# Stepwise mutation of a nanobody against probable prefoldin subunit 6

The target was probable prefoldin subunit 6 from Pterygota.

Target sequence: MTNMTEEIQKNLKTELDKYKQVQKDFHKALSQRQQLDGQLNENIAVKKELDLLKSEDDVFKLIGPVLIKQDVEEAKQNVAKRMEYISSELKRVEELITTLDKKQDTHRETLEKYQQMFQQAQIKASFSQPKA

Starting nanobody (VHH), numbered sequentially rather than by an antibody scheme: AVQLQASGGGFVQPGGSLRLSCAASGFTFSNYAMGWFRQAPGKEREFVSYIPSSSSNKYYEDSVKGRFTISRDNSKNTVYLQMNSLRAEDTATYYCAAGIRLGGSELLFAYWGQGTQVTVSS

A model of the two together, with the target as the first chain:
């Protein structure tokens, strides 16, 4: 009698643990998207600033303590490449978010089914209890 | 138009102090890292110090650590360099510059002032 309800409780716990892990991964992916969105917006602003510079302007890149003269057009190209990379990473993370959202729905539905099975098994157990 | 005007240079004896100022206009000062650089005759321009736009962290070249202090006042669009315990080797034209963050920790110093002369001599 209690073996069936114990089996359902085990399945509930296992599924709940899976659901919690997917929720954790989903929140991590949302954080990644927010960081990538922020990085893209920063690079858009940088590109706008670089577009104001003339190709012959003297600019210097600071690498640790070392100051290196930098070509303006190369700096523009490097920002454009970084923006393209960030955009592709945003696309990847958006797809991940969609996948994890669907997984959350599946786990939620499975949990609801196990909850109904547990309630039905408890009702059956109460009717099947021996009367002293 | 972007303008950076450095001032406060002069003649000073070894061990003396000077405070440099750099007044900025033509851009949103609070969004830029600000830096001080120096160039002695016949030498390449070198890093002295910078202060980020969004951090209280300050960065110094090794030979000036403990002697120089960078600060900024965003309400006055001004960056400062307090130079203490000056040495003959600190003699140079000092330039202020505004840095464009290229993403991550990379900085490109694109806007430069005309500089102010610091001479440390007996």
């Amino acid at each position: 009698m209690t073996n069936m309800t114990e089996e359902i409780q085990k399945n509930l716990k296992t599924e709940l643990d899976k659901y919690k892990q997917v929720q954790k991964d989903f929140h991590k992916a949302l954080s990644q998207r927010q960081q990538l969105d922020g990085q893209l917006n920063e690079n858009i602003a940088v590109k706008k600033e670089l577009d104001l510079l003339k190709s012959e302007d003297d600019v210097f890149k600071l690498i640790g303590p070392v100051l290196i003269k930098q070509d303006v057009e190369e700096a523009k190209q490097n920002v454009a490449k970084r923006m393209e990379y960030i955009s592709s990473e945003l696309k990847r993370v958006e797809e991940l978010i969609t996948t994890l959202d669907k997984k959350q729905d599946t786990h939620r539905e499975t949990l609801e089914k196990y909850q109904q099975m547990f309630q039905q098994a408890q009702i059956k157990a109460s009717f099947s209890q021996p009367k002293a | 138009a972007v303008q950076l005007q450095a001032s406060g240079g002069g003649f000073v004896q070894p061990g003396g102090s000077l405070r440099l100022s750099c007044a900025a206009s033509g851009f949103t000062f609070s969004n830029y890292a600000m830096g001080w650089f120096r160039q002695a005759p016949g030498k390449e321009r070198e890093f002295v110090s910078y202060i980020p736009s969004s951090s209280s962290n300050k960065y110094y070249e090794d030979s000036v650590k403990g002697r120089f202090t960078i600060s900024r006042d965003n309400s006055k669009n001004t960056v400062y360099l307090q130079m203490n315990s000056l040495r003959a080797e600190d003699t140079a034209t000092y330039y202020c510059a505004a840095g464009i963050r290229l993403g991550g920790s990379e900085l490109l110093f694109a806007y430069w002032g005309q500089g102010t002369q610091v001479t440390v001599s007996s």

Every structure was predicted, and every statement about binding was inferred from those predictions rather than measured.

## Step 1. Leu102Ile

The Leu102Ile variant was expected to bind about as well as the starting design. In the binder's CDR3, isoleucine kept the backbone hydrogen bond to target Arg82 and added packing against target Val46 and Lys61. These additions brought no evident advantage, and the starting sequence remained the working design.

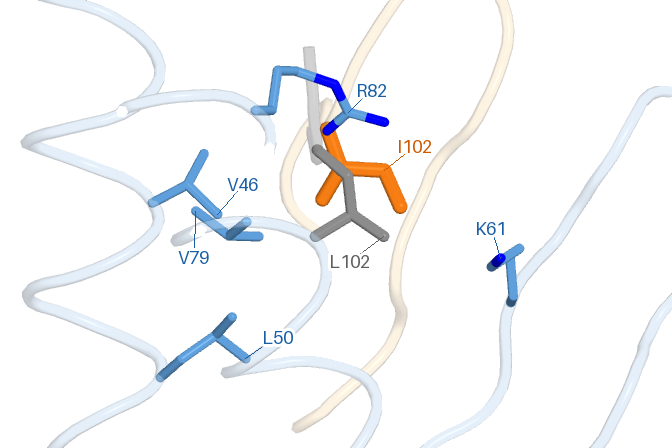
Leu102Ile, with the old side chain in gray, the new one in orange and target Val46, Leu50, Lys61, Val79 and Arg82 in blue. Throughout, dashed lines are the polar contacts of just the one model drawn; only those that persist from model to model count as bonds in the text.

## Step 2. Gly103Asn

Gly103Asn left expected binding essentially unchanged. This CDR3 glycine had no stable contact with the target, and asparagine only grazed target Arg82, probably too lightly for its amide to contribute. Glycine was retained.

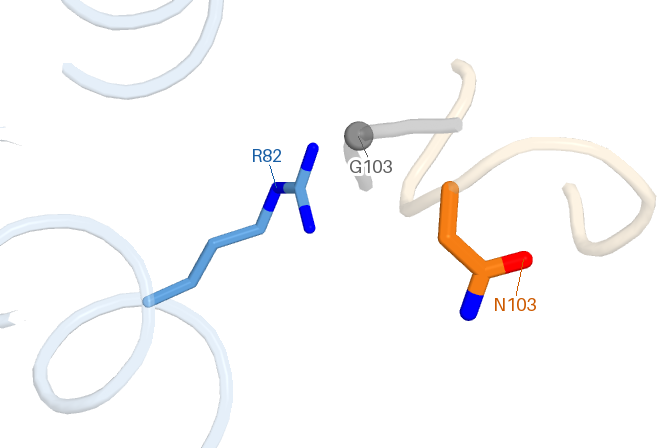
Gly103Asn beside target Arg82, with the old binder superimposed on the new pose.

## Step 3. Phe109Tyr

With Phe109Tyr, the nanobody was expected to be a weaker binder. The CDR3 phenylalanine had lain along a target strand, forming a backbone-to-backbone hydrogen bond with Phe60 and packing against Leu62. The tyrosine variant could not be placed confidently on the target, so a penalty for bringing a hydroxyl into nonpolar surroundings was only a possible explanation. The mutation was dropped.

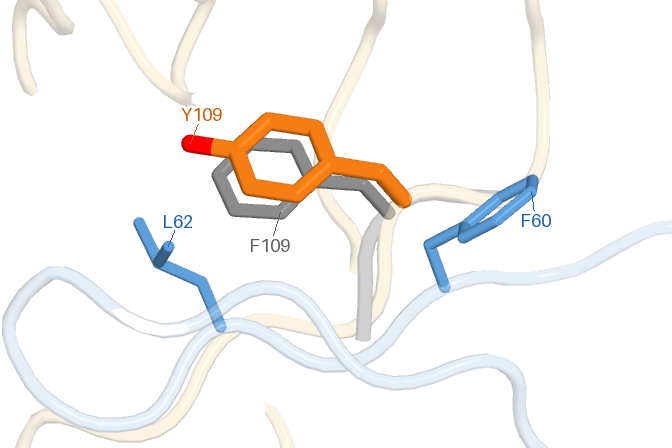
Phe109Tyr with target Phe60 and Leu62.

## Step 4. Leu108Phe

Leu108Phe was expected to give a weaker binder than the working design. Leucine at this CDR3 position had rested against target Val59, Lys61 and Gln70, whereas the variant had no reliable binding geometry. The larger, rigid ring may have fitted poorly there, and leucine stayed.

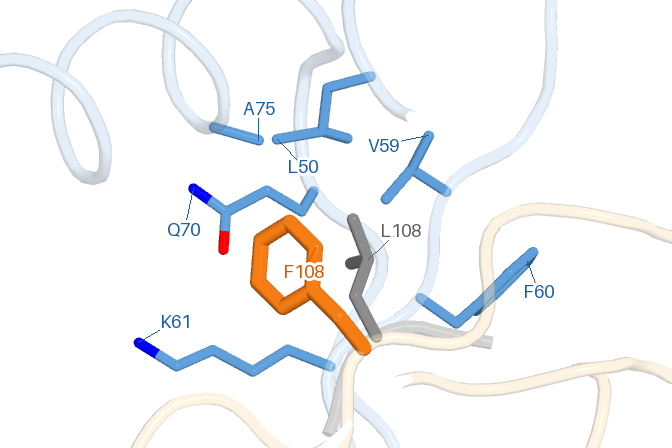
Leu108Phe among target Leu50, Val59, Phe60, Lys61, Gln70 and Ala75.

## Step 5. Ala110Leu

The Ala110Leu variant was expected to be a stronger binder. The CDR3 alanine had touched target Leu53, while leucine reached Glu49 and Leu50 on the adjoining target helix. Binder Leu102 also gained a backbone hydrogen bond to target Asn43. The longer nonpolar side chain plausibly filled space that alanine had left open, and this variant became the working design.

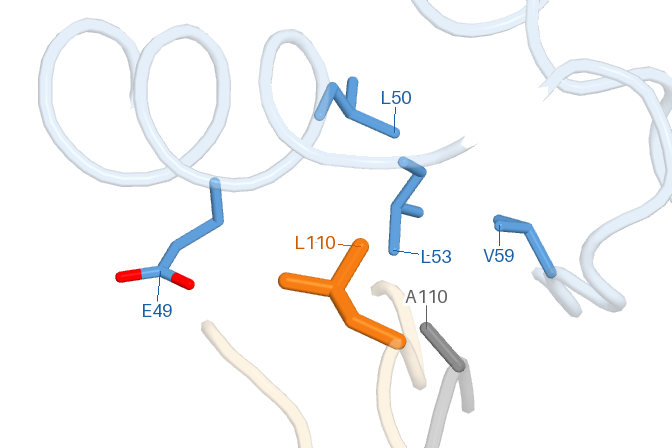
Ala110Leu with target Glu49, Leu50, Leu53 and Val59.

## Step 6. Tyr50Val

After Tyr50Val, the nanobody was expected to be neither a stronger nor a weaker binder. The CDR2 tyrosine had packed against target Leu62, which valine scarcely reached, but binder Leu107 picked up packing there and perhaps compensated. The hydrogen bond from binder Leu102 to target Asn43 disappeared, as did the salt bridge from binder Glu106 to target Arg82. The mutation was not kept.

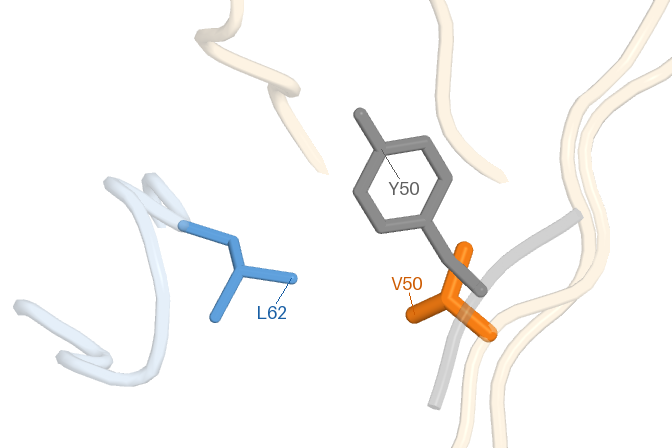
Tyr50Val beside target Leu62.

## Step 7. Tyr32Phe

Tyr32Phe produced what was expected to be a stronger binder. Removing the hydroxyl from this CDR1 residue replaced a hydrogen bond to target Glu49 with packing against the same residue. Polar groups must shed water to pair, so the original bond may not have repaid that cost. The mutation joined Ala110Leu in the working design.

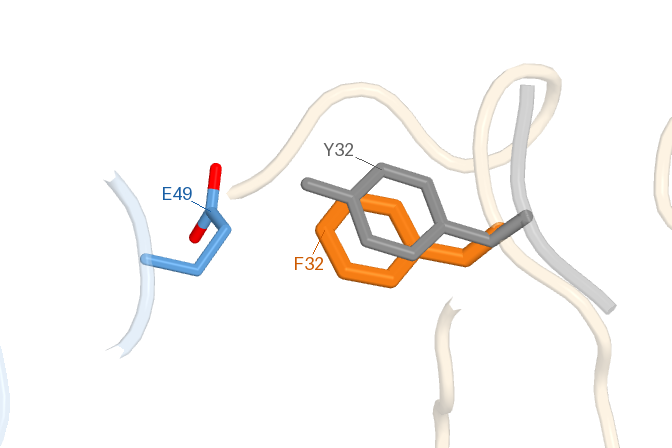
Tyr32Phe beside target Glu49.

## Step 8. Leu102Ile

Leu102Ile, now made in the double mutant, was expected to yield a comparable binder. In this background, leucine and isoleucine both packed against target Val46 and Lys61 and formed the backbone hydrogen bond to target Arg82. Where the side chain branched seemed to matter little, and leucine was retained.

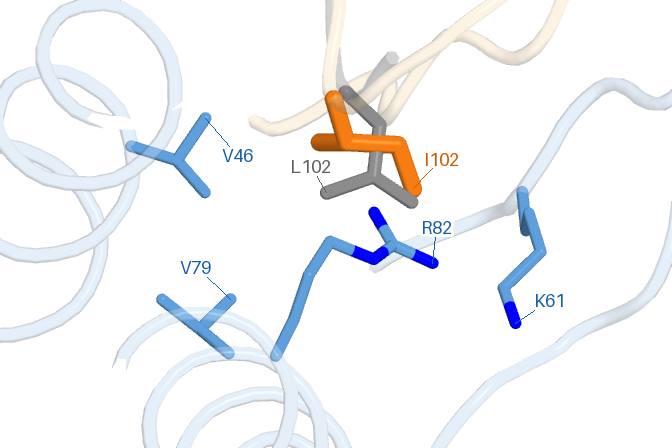
Leu102Ile with target Val46, Lys61, Val79 and Arg82.

## Step 9. Phe109Tyr

Adding Phe109Tyr to the working design was expected to make it a far weaker binder. Phenylalanine had still provided the backbone pairing with target Phe60 and the packing against target Leu62. As in step 3, the tyrosine variant's placement was too uncertain for its contacts to explain the loss. It was discarded.

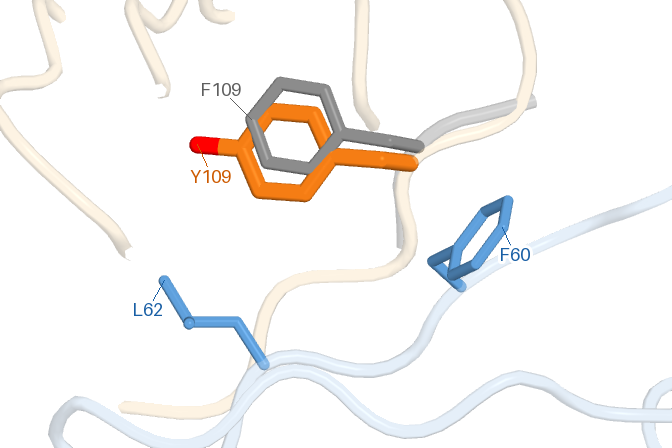
Phe109Tyr beside target Phe60 and Leu62.

## Step 10. Phe109Ile

The Phe109Ile variant was expected to be a much weaker binder. Isoleucine preserved the backbone hydrogen bond, but its packing moved from target Leu62 to Phe60. Binder Arg45 lost contact with target Phe60 and Leu67, and binder Ile100 with target Glu49. New packing of binder Asn31, Phe32 and Phe37 against target Ala45, Val46 and Leu62, respectively, did not compensate. Together with the tyrosine results, this suggested a need for a flat, nonpolar ring, and phenylalanine stayed.

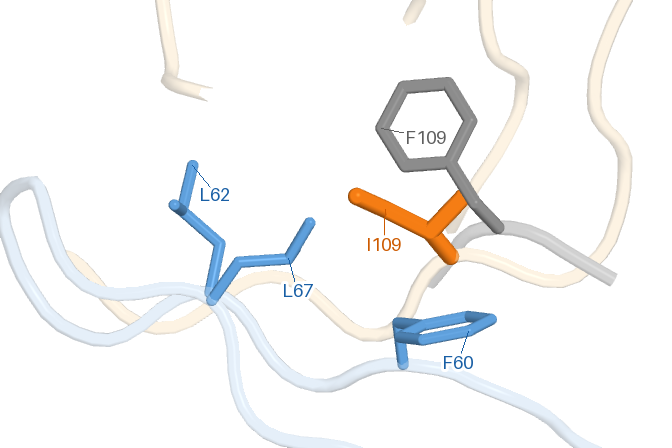
Phe109Ile with target Phe60, Leu62 and Leu67.

## Step 11. Ile100Tyr

Ile100Tyr made little difference to expected binding. The CDR3 isoleucine had packed against Val46 and Glu49 on the target helix, and tyrosine extended this patch to Ala45. Meanwhile, target Lys61 gained a salt bridge with binder Glu106 but lost its packing with binder Leu102. These changes may have offset one another, and the mutation was not adopted.

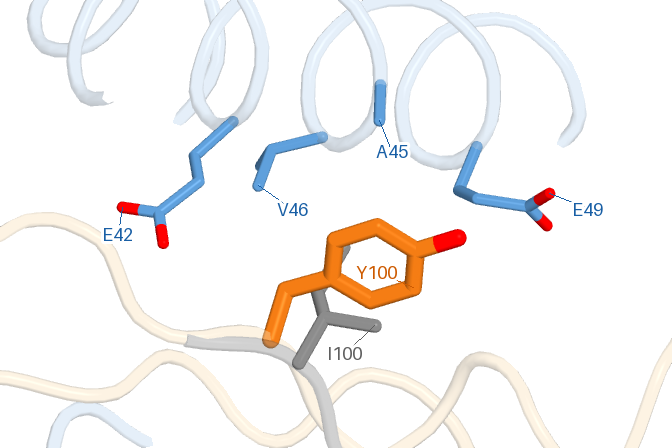
Ile100Tyr with target Glu42, Ala45, Val46 and Glu49.

## Step 12. Leu102Met

With Leu102Met, the nanobody was expected to bind much as before. Leucine's packing against target Val46 and Lys61 and its backbone hydrogen bond to Arg82 gave way to glancing contacts with those residues and with target Glu42, Asn43 and Val79. Binder Phe47 also lost contact with target Pro65. The contacts did not explain why this loosening was tolerated, and the working design was unchanged.

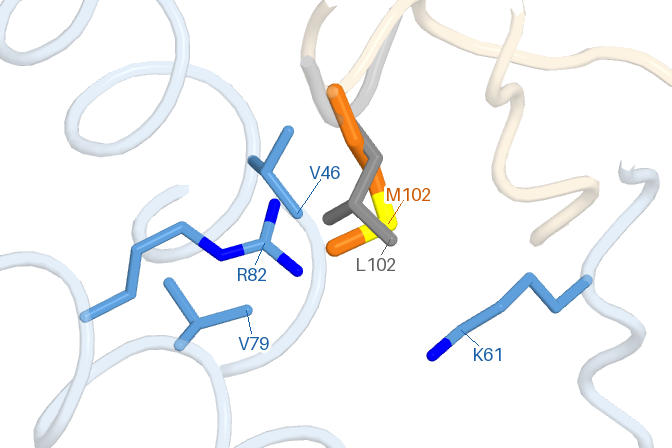
Leu102Met with target Val46, Lys61, Val79 and Arg82.

## Step 13. Leu110Ala

The reversion Leu110Ala was expected to give a far weaker binder. Leucine had by then nestled against target Glu49, Leu50, Leu53 and Val59, while alanine merely brushed Leu50 and Asp58. Binder Arg45, Ile100 and Leu102 also lost packing, despite gains by binder Leu107 and Leu108 and a new hydrogen bond from binder Ser53 to target Glu42. The result supported the space-filling role inferred in step 5, and leucine was kept.

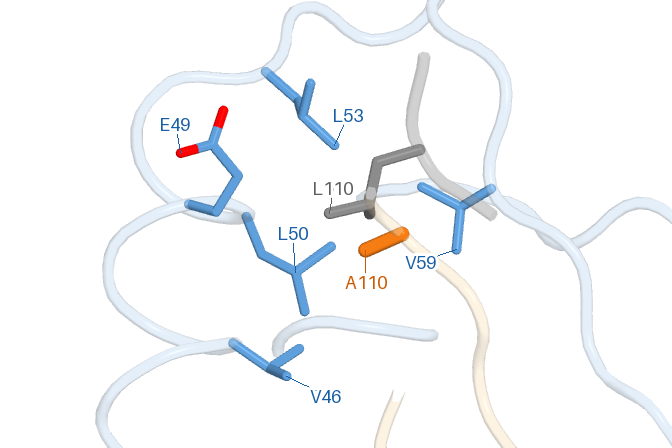
Leu110Ala among target Val46, Glu49, Leu50, Leu53 and Val59.

## Step 14. Leu108Trp

The nanobody carrying Leu108Trp was expected to be a weaker binder. Tryptophan kept leucine's contacts with target Val59 and Lys61 but exchanged Leu50 for Ala75. Binder Glu106 replaced Leu102 against target Lys61, and binder framework residues Arg45 and Phe47 lost contact with target Phe60 and Pro65, respectively. As with phenylalanine, an aromatic side chain appeared too bulky here, so leucine remained.

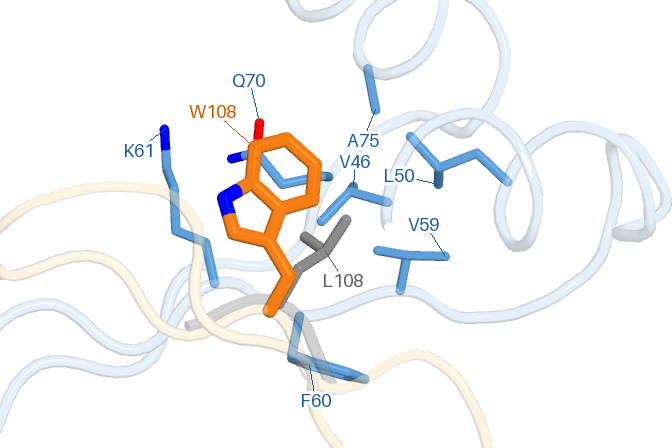
Leu108Trp among target Val46, Leu50, Val59, Phe60, Lys61, Gln70 and Ala75.

## Step 15. Ile100Leu

Ile100Leu was expected to make the nanobody a stronger binder. Leucine maintained the packing against target Val46 and Glu49 and added Ala45. Tyrosine had reached the same residues without benefit, so the added contact alone did not explain the gain. Leucine's shape may simply have suited the helix surface better. The mutation entered the working design.

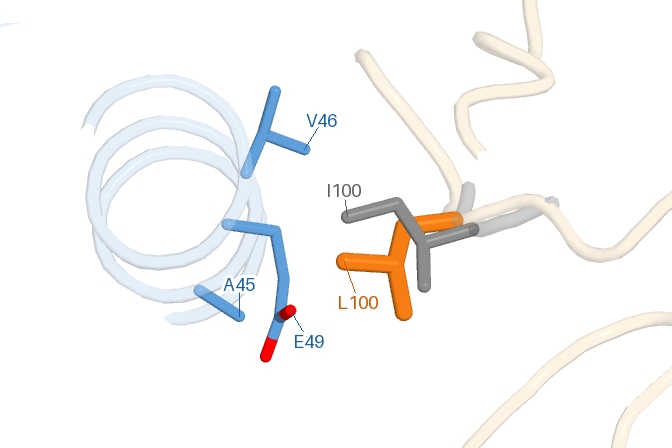
Ile100Leu with target Ala45, Val46 and Glu49.

## Final design

The best design was Tyr32Phe + Ile100Leu + Ala110Leu. It was expected to be a far stronger binder than the starting nanobody, although its interface was predicted with only moderate confidence.

Final sequence: AVQLQASGGGFVQPGGSLRLSCAASGFTFSNFAMGWFRQAPGKEREFVSYIPSSSSNKYYEDSVKGRFTISRDNSKNTVYLQMNSLRAEDTATYYCAAGLRLGGSELLFLYWGQGTQVTVSS

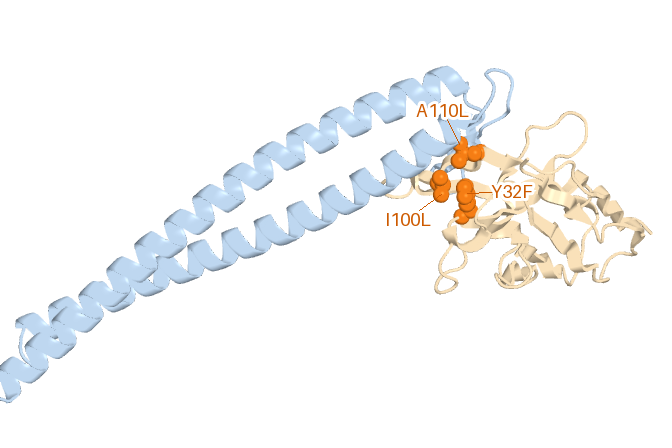
The final complex, with the target in pale blue, the binder in pale orange and the side chains changed by Tyr32Phe + Ile100Leu + Ala110Leu as orange spheres.

## What the predictions favored

The binder's CDR3 carried most of the interface. Its Leu107 and Phe109 paired through their backbones with target Leu62 and Phe60, while framework Phe37, Arg45, Phe47 and Trp112 packed on and around the target strands. Binder Arg101 and Glu106 formed salt bridges with target Glu42 and Arg82, and binder Tyr111 hydrogen-bonded to target Glu49, though none of those three binder residues was mutated.

Against the target surface from Ala45 to Leu53, the predictions favored well-fitted nonpolar side chains: leucine at binder positions 100 and 110, and phenylalanine at 32. Along the target strand, they favored keeping binder Leu108 and Phe109. The substitutions tried at binder positions 50, 102 and 103 were tolerated but offered no gain. The choices to avoid, on predicted binding, were bulky aromatics at 108, tyrosine or isoleucine at 109, and a side chain as small as alanine at 110.